# Fitting a minibinder to the loops of GreA

Exposed loops pose an awkward chemical problem: their nonpolar side chains invite burial, while their backbone groups need hydrogen-bond partners once water is displaced. This site on transcription elongation factor GreA, from a Tissierellia bacterium, combined such loops with neighbouring strands. All structures and outcomes here were computed, and no affinity was measured.

Target sequence: MDNKGIILTRSGLEKAERELEFLRLVKKKEIAERIKEARLYGDLSENAEYDEAKNAQAENEFQIEKLENIIKFATILDEDDIPNDTVYIGTRVVVMDEATDENLTFEVVGALEADPFTHKVSNASPLGAGLIGRAVGDVAEIETPAGKVRYRIMEIARKGQ

Starting binder, 92 residues: SKEKNREVLREIFFRKRNPKLKEVMKEVRKEIKKSPVPLDTAKIVLHNIRIGALPDEQIEKTLKELIERLEKKGELKEFVELLKKLRESVKQ

Predicted complex (target, then binder):
């Protein structure tokens, strides 16, 4: 699997390493116990429980391998290398929707840190990808489920400033 | 109220972009401030979908997770049904 081009902040790396440790030590053990218990009971429900546990095992091993490759090949971005005048991973950005005059504030992050339940936007999303590399005053045209939207960049700051 | 919340969400997702969207979003913010509630989470997710903050292939899965969270709380049943309809529309 080729993961070249993945960029992690230091906090993103730490999060990935903690998740990998959890999958290797805690979740792997929990799944092994589920398989062991499913094999001890001999009835129709045992087959379904065994199949589910085996599927969880395969999914866990896949996630372990994915995280191992990301950690091994990712480029680690130091906070001092994060620009404050262009949009990049690790910047906080304010944009204005030119059609509605509504301002949006969010942090651009790598894919592992992105969370649709928060204001952390992946650099791989239409919004994040459309804004990367742009400066204050630039306008980006983004394809969204609601159609094309034009966003003007109003502010850029390094996270934590 | 439940009826106000449903109407606001319909306007967010089914209204074409127009000059009135700014006024609708002001009312949404006022309702959020009045309610201390799981609706804030739903509004964040729906807003992120609308503004292109999610890859298209993640939208259906994200709506599924939002629906599951709201169902576990047992709140906003009519709103959950609207989200289910939205999820089906996204699948097509």
């Amino acid at each position: 699997m080729d993961n070249k081009g993945i960029i992690l902040t230091r906090s993103g790396l730490e999060k990935a390493e903690r998740e990998l440790e959890f999958l290797r030590l805690v979740k792997k053990k929990e799944i092994a116990e589920r398989i062991k218990e499913a094999r001890l009971y001999g009835d129709l429900s045992e087959n379904a429980e065994y199949d589910e546990a085996k599927n969880a095992q395969a999914e866990n091993e896949f996630q372990i391998e994915k995280l191992e490759n990301i950690i091994k090949f990712a480029t680690i971005l130091d906070e001092d290398d994060i620009p404050n005048d262009t949009v990049y991973i690790g910047t906080r950005v304010v944009v204005m929707d030119e059609a509605t005059d509504e301002n949006l504030t969010f942090e651009v992050v790598g894919a592992l840190e992105a969370d649709p339940f928060t204001h952390k936007v992946s650099n791989a999303s239409p919004l994040g990808a459309g804004l990367i590399g742009r400066a204050v005053g630039d306008v980006a045209e983004i394809e969204t489920p609601a159609g094309k939207v034009r966003y003007r960049i109003m502010e850029i700051a390094r996270k934590g400033q | 109220s439940k009826e106000k919340n449903r109407e606001v969400l319909r306007e967010i997702f089914f209204r074409k972009r127009n000059p009135k969207l700014k006024e609708v979003m002001k009312e949404v913010r006022k309702e959020i401030k009045k309610s201390p509630v799981p609706l804030d989470t739903a509004k964040i997710v729906l807003h992120n979908i609308r503004i292109g903050a999610l890859p298209d292939e993640q939208i259906e899965k994200t709506l599924k997770e939002l629906i599951e969270r709201l169902e576990k709380k047992g709140e906003l049943k009519e709103f959950v049904e609207l989200l289910k309809k939205l999820r089906e529309s996204v699948k097509q």

Initially, the binder's second and third helices surrounded target Phe117, and the loop between them made a backbone hydrogen bond from Gly52 to target Leu127. Each candidate was made from the best design so far and compared with it. Replacements always refer to the binder.

## The second helix and adjoining loop

The first candidate was Arg29Gln + Ala53Leu. Arg29, in the first helix, had no steady contact, while Ala53, in the loop, rested on target Val121. Predicted recognition of the target was poorer. No reliable binding arrangement emerged; leucine may have crowded the loop, though its effect was not isolated.

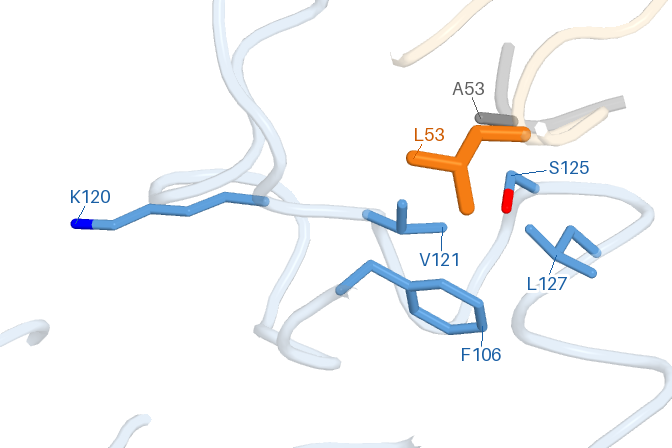
Ala53Leu overlaid on the earlier pose near target Val121 and Leu127, with the old side chain gray, the new one orange and target residues blue. Here and below, any dashes link polar atoms that lie close in one sampled model; the discussion ignores those that don't recur across predictions.

Val45Arg + Ile49His + Ile51Leu altered the second helix, where Val45 touched target Phe117, Ile49 grazed target Pro145, and Ile51 met target Leu104 and Leu127. In silico, these replacements should lower affinity. The binder's placement became uncertain, perhaps because long, charged arginine suited the space beside Phe117 poorly.

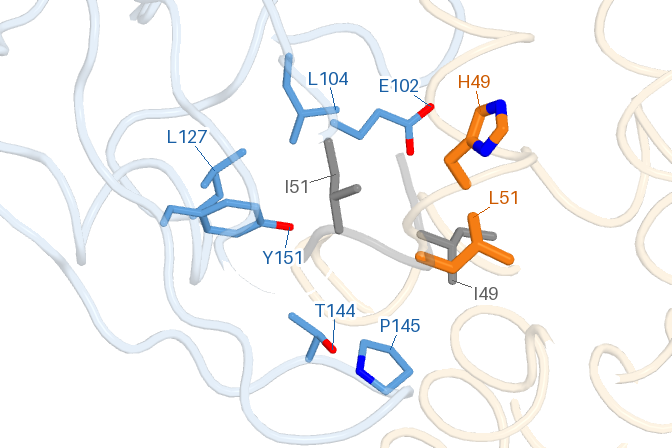
Ile51Leu and Ile49His overlaid on the earlier pose near target Leu104, Leu127 and Pro145.

Next came Ile44Thr + Leu54Ile + Asp56Phe. Ile44 lay against target Phe117 and Thr118, Leu54 against target Pro116, and Asp56, starting the third helix, had no regular partner. The computed effect on binding was favorable, and all were kept. Thr44 and Ile54 retained the same partners and Phe56 found none, so the contacts left the gain unexplained.

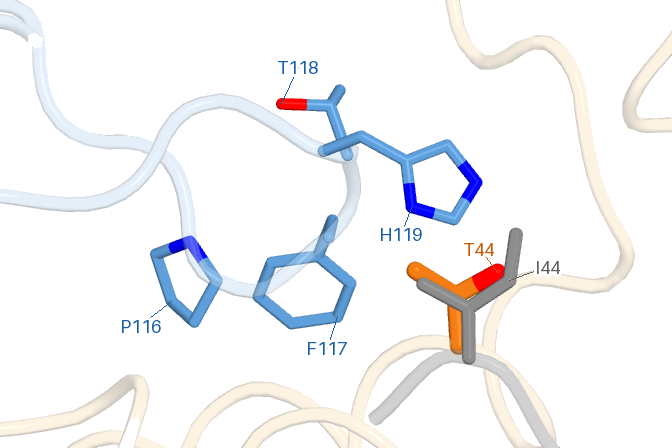
Ile44Thr beside target Phe117 and Thr118.

In Arg6Tyr + Val45Arg + His47Lys, Arg6 had brushed target Ala146, Val45 had touched target Phe117, and His47 had skimmed target Glu102 and Leu104. Predicted recognition was far poorer, with no dependable docking. Arginine at 45 again fell under suspicion, without being tested alone.

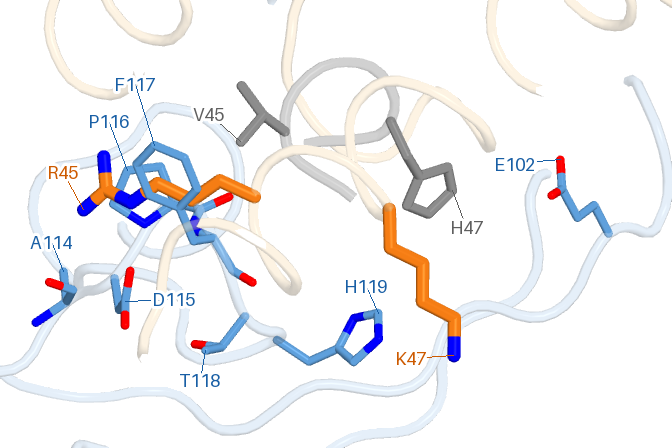
His47Lys and Val45Arg overlaid on the earlier pose near target Glu102, Phe117 and His119.

Arg6Val + Thr44Ile + Asn48Tyr changed the light contact with target Ala146, restored isoleucine beside target Phe117 and Thr118, and replaced an amide hydrogen-bonded to the backbone of target Pro116 and Thr118. In silico, affinity should fall sharply. The complex could not be confidently modelled; tyrosine probably could not reproduce asparagine's short-range bonds.

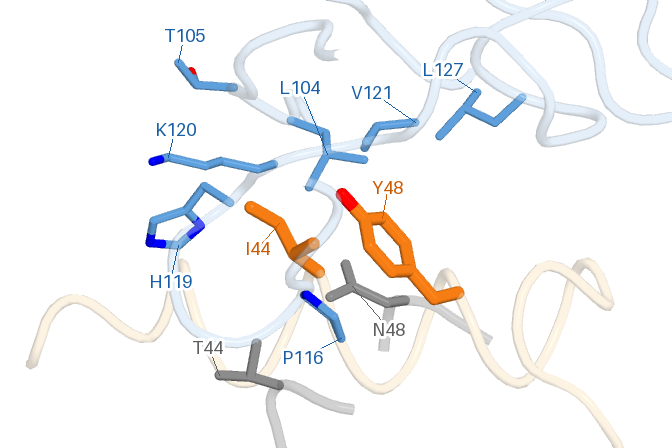
Asn48Tyr and Thr44Ile near target Pro116, His119 and Val121.

Leu9Phe + Asn48Asp changed a first-helix contact with target Pro145 and that same backbone-binding amide. The computed effect was strongly detrimental, leaving no trustworthy arrangement. Aspartate matches asparagine in size but cannot donate side-chain hydrogen bonds to backbone carbonyls, a plausible cause alongside the bulkier Phe9.

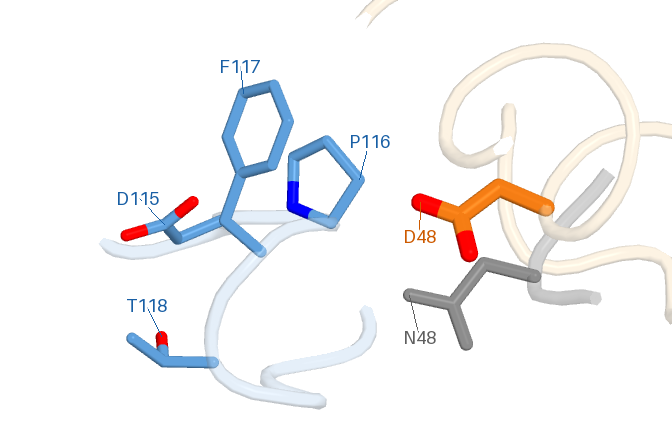
Asn48Asp beside target Pro116 and Thr118.

## The first helix and the Pro145 loop

Asn18Gln + Leu21Ile replaced first-helix residues that had no steady target contact. Predicted recognition improved, and the pair was carried forward. Gln18 hydrogen-bonded to target Glu143 and the Thr144 backbone and touched Ala146, while Ile21 settled on target Pro145. Binder Lys22, Phe56 and Ile59 also engaged this stretch. Glutamine's extra reach and isoleucine's different branching may have helped the helices close around it.

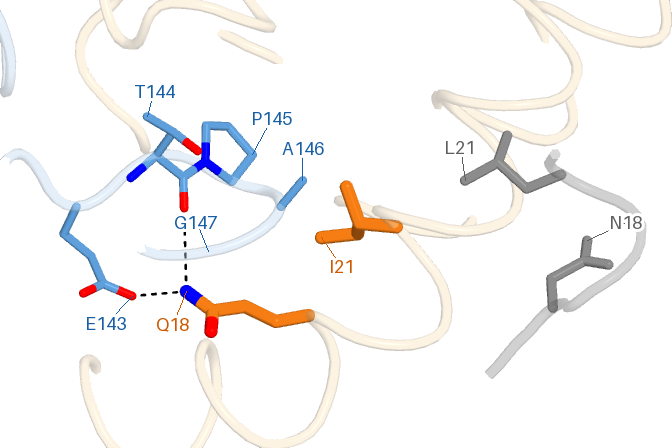
Asn18Gln and Leu21Ile near target Glu143, Pro145 and Ala146, with the old binder laid onto the new pose.

Gln18Leu + Glu65Gln + Lys72Glu changed that newly bonded amide, a third-helix contact with target Phe117, and a lysine without a partner. In silico, affinity should drop substantially. Leu18 still touched target Ala146 but could not hydrogen-bond, and Gln65 stayed on Phe117. Binder Ile21 left target Pro145, and binder Arg50 lost its salt bridge to target Glu102, suggesting a wider loosening.

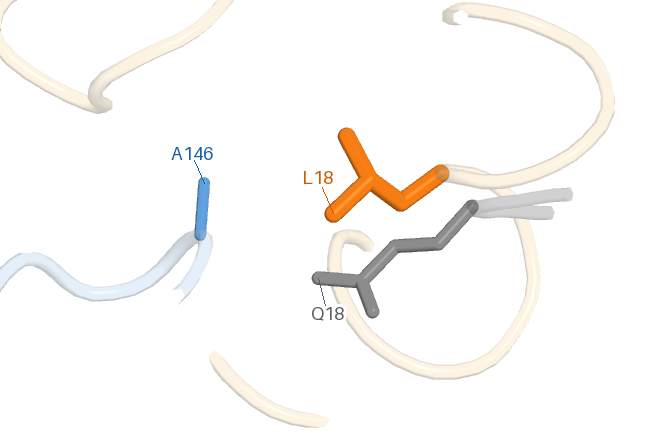
Gln18Leu beside target Ala146, with the old binder laid onto the new pose.

## Around Phe117 and Pro145

Thr41Tyr + His47Gln involved second-helix residues that respectively touched target Phe117 and grazed target Glu102 and Leu104. The computed effect was favorable, and both were adopted. Tyr41 stayed on Phe117, while Gln47 also brushed target His119. So small a change in contacts did not clearly explain the gain.

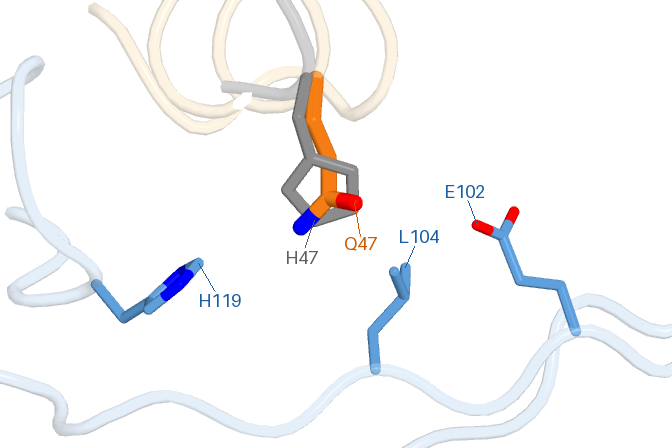
His47Gln near target Glu102, Leu104 and His119.

Ile21Glu + Thr62Leu replaced side chains resting on target Pro145 and Pro116, respectively. Predicted recognition was much poorer. Neither new residue held a contact, the binder shifted, and its Gln18 and Lys22 lost their packing on target Ala146. A carboxylate probably made a poor cover for proline's nonpolar ring, and leucine may not have fitted threonine's space.

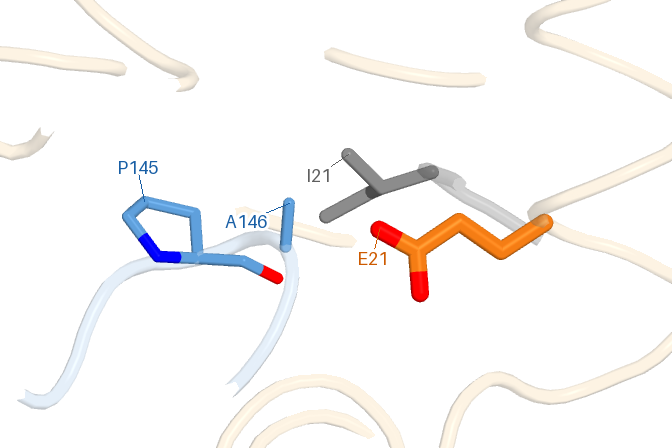
Ile21Glu near target Pro145 and Ala146.

In Val45Ser + Phe56Leu, the valine had touched target Phe117, and the phenylalanine had spanned target Pro126, Glu143, Thr144 and Pro145. In silico, affinity should be about unchanged, and neither was retained. Ser45 still met Phe117, Leu56 kept only Pro126, and binder Arg15 gained a salt bridge to Glu143. Smaller uncharged residues seemed tolerable, although that bridge may have compensated.

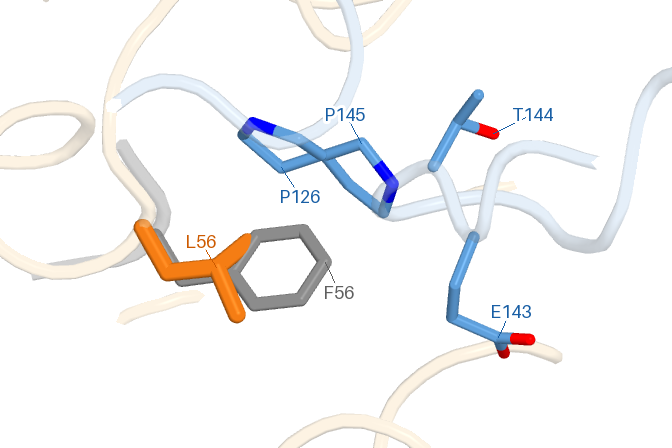
Phe56Leu near target Pro126, Glu143 and Pro145.

Glu7Arg + Leu66Ile changed a first-helix residue with no steady partner and a third-helix leucine lying on target Phe117. The computed effect was detrimental. Neither new residue made a steady contact, and binder Thr44 and Asn48 lost their packing and hydrogen bond, respectively, to target Thr118. Isoleucine's branch near the backbone may have disturbed the fit around Phe117.

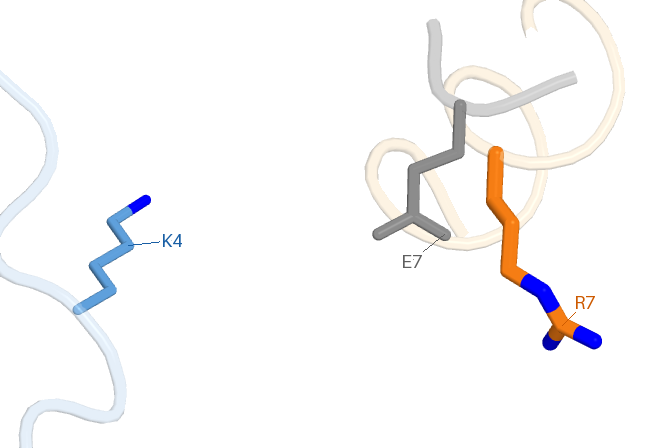
Glu7Arg with target Lys4.

## The strand surface and neighbouring loops

Thr44Arg + Ile51Met changed contacts with target Phe117 and Thr118, and with target Leu104 and Leu127, respectively. Predicted recognition was roughly equal to that of the best design so far, which stayed in place. Arg44 additionally reached target His119, and Met51 added target Phe106 and Tyr151. Long, flexible side chains apparently fitted, but the extra contacts brought no net benefit.

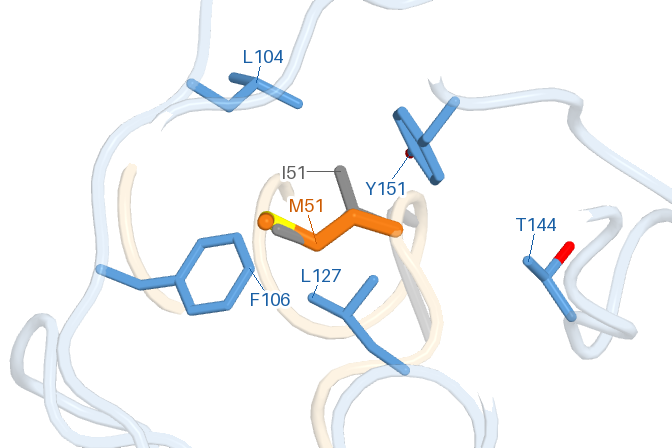
Ile51Met among target Leu104, Phe106, Leu127 and Tyr151.

Glu7Tyr + Ile49Val + Leu66Phe replaced an unengaged glutamate, an isoleucine grazing target Pro145, and the leucine on target Phe117. In silico, affinity should fall steeply. Tyr7 brushed target Pro126 and Glu143 and Val49 settled on Pro145, but Phe66 lost Phe117, and the same Thr118 interactions disappeared again. Position 66 seemed to need leucine's shape as well as its hydrophobicity.

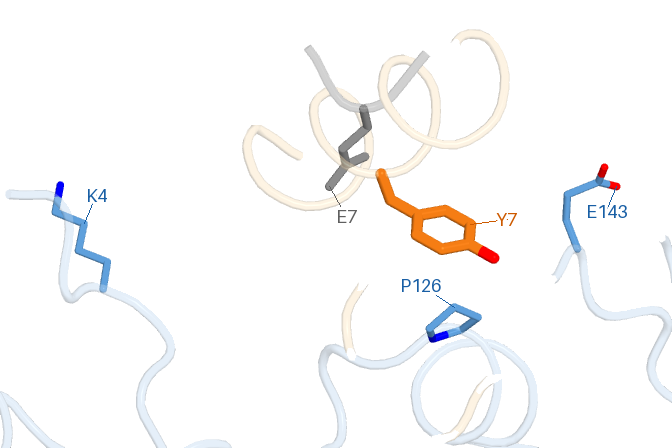
Glu7Tyr near target Pro126 and Glu143.

Ile49Ser + Phe56Glu changed the light touch on target Pro145 and the ring covering target Pro126 and Glu143 through Pro145. The computed effect was severely detrimental. Ser49 still skimmed Pro145, but Glu56 held no contact, and binder Phe14 and Gln18 lost packing on that loop. Glutamate probably suited the prolines poorly and may have been repelled by Glu143.

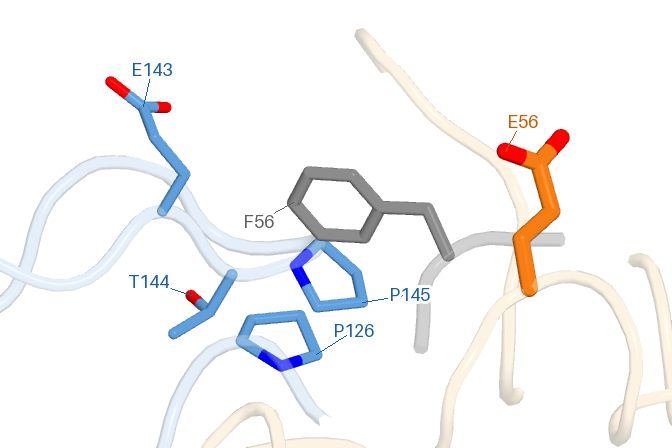
Phe56Glu near target Pro126, Glu143 and Pro145.

In Asn5Gly + Tyr41Asp + Ile51Ala, Asn5 had lacked a partner, Tyr41 had touched target Phe117, and Ile51 had met target Leu104 and Leu127. Predicted recognition improved, and all were kept. Gly5 remained unengaged, Asp41 stayed on Phe117, and Ala51 touched target Tyr151. Binder Gln47 hydrogen-bonded to target His119, while binder Ala53 and Pro55 reached target Leu127 and Ala124, respectively. Less bulk at 51 may have let the loop settle closer, though it was not changed alone.

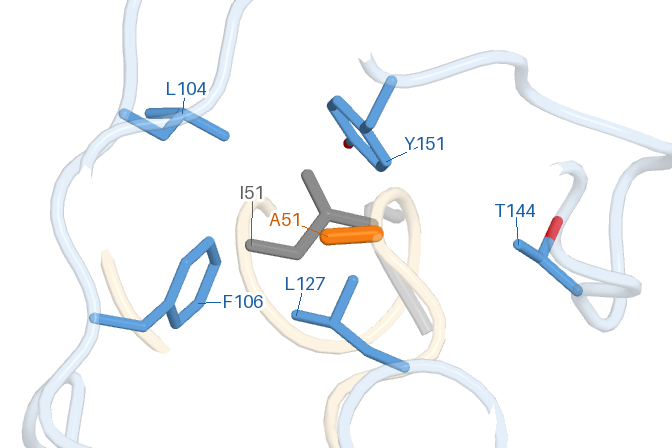
Ile51Ala among target Leu104, Leu127 and Tyr151.

Ala53Leu + Glu65Lys changed the loop alanine on target Val121 and Leu127 and the glutamate against target Phe117. In silico, affinity should be much lower. Leu53 kept both partners, but Lys65 and binder Asp41 lost Phe117, and binder Thr44 lost target Thr118. Either crowding at 53 or charge reversal at 65 could have unsettled the fit.

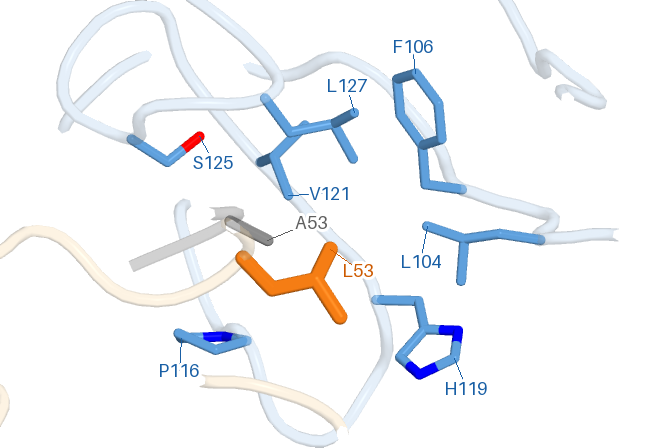
Ala53Leu beside target Val121 and Leu127.

## The whole interface

The best design overall was the Asn5Gly + Tyr41Asp + Ile51Ala candidate, which inherited Asn18Gln, Leu21Ile, Ile44Thr, His47Gln, Leu54Ile and Asp56Phe. Its interface was confidently modelled, and its predicted binding was far better than the starting binder's.

Final sequence: SKEKGREVLREIFFRKRQPKIKEVMKEVRKEIKKSPVPLDDAKTVLQNIRAGAIPFEQIEKTLKELIERLEKKGELKEFVELLKKLRESVKQ

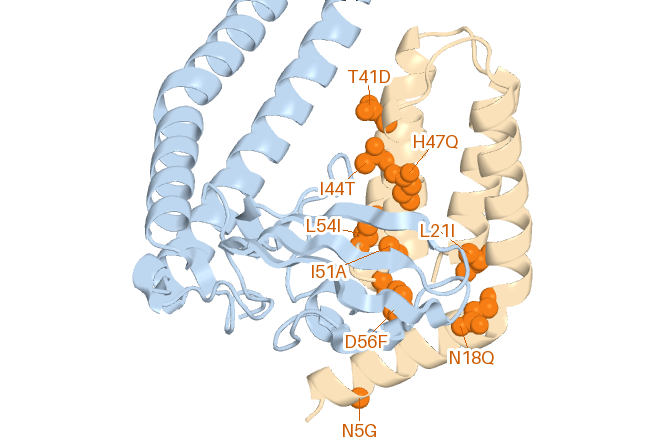
The final complex, with the target pale blue, the binder pale orange and side chains that differ from the start as orange spheres.

The predictions favored enclosing target Phe117 with binder positions 41, 44, 45, 62, 65, 66 and 69. Positions 41 and 44 accepted varied chemistry, whereas the favored designs kept a small residue at 45, threonine at 62, glutamate at 65 and leucine at 66. They also kept Asn48 bonded to the backbone of target Pro116 and Thr118, and Gly52 to that of target Leu127, with Gln47 bonding to target His119 in the final model.

Around target Pro126 and Pro145, the predictions favored nonpolar side chains such as binder Ile21 and Phe56. Glutamine was preferred at 18, although the final model showed it packing on target Ala146 and Gly147 without its earlier hydrogen bonds. Alanines at 51 and 53 suited the surface formed by target Val121, Leu127 and Tyr151.

Since replacements always came in groups, the cautions remain inferences. The predictions favored avoiding arginine at 45, loss of the amide at 48, glutamate at 21 or 56, leucine at 53, and reshaping of Leu66.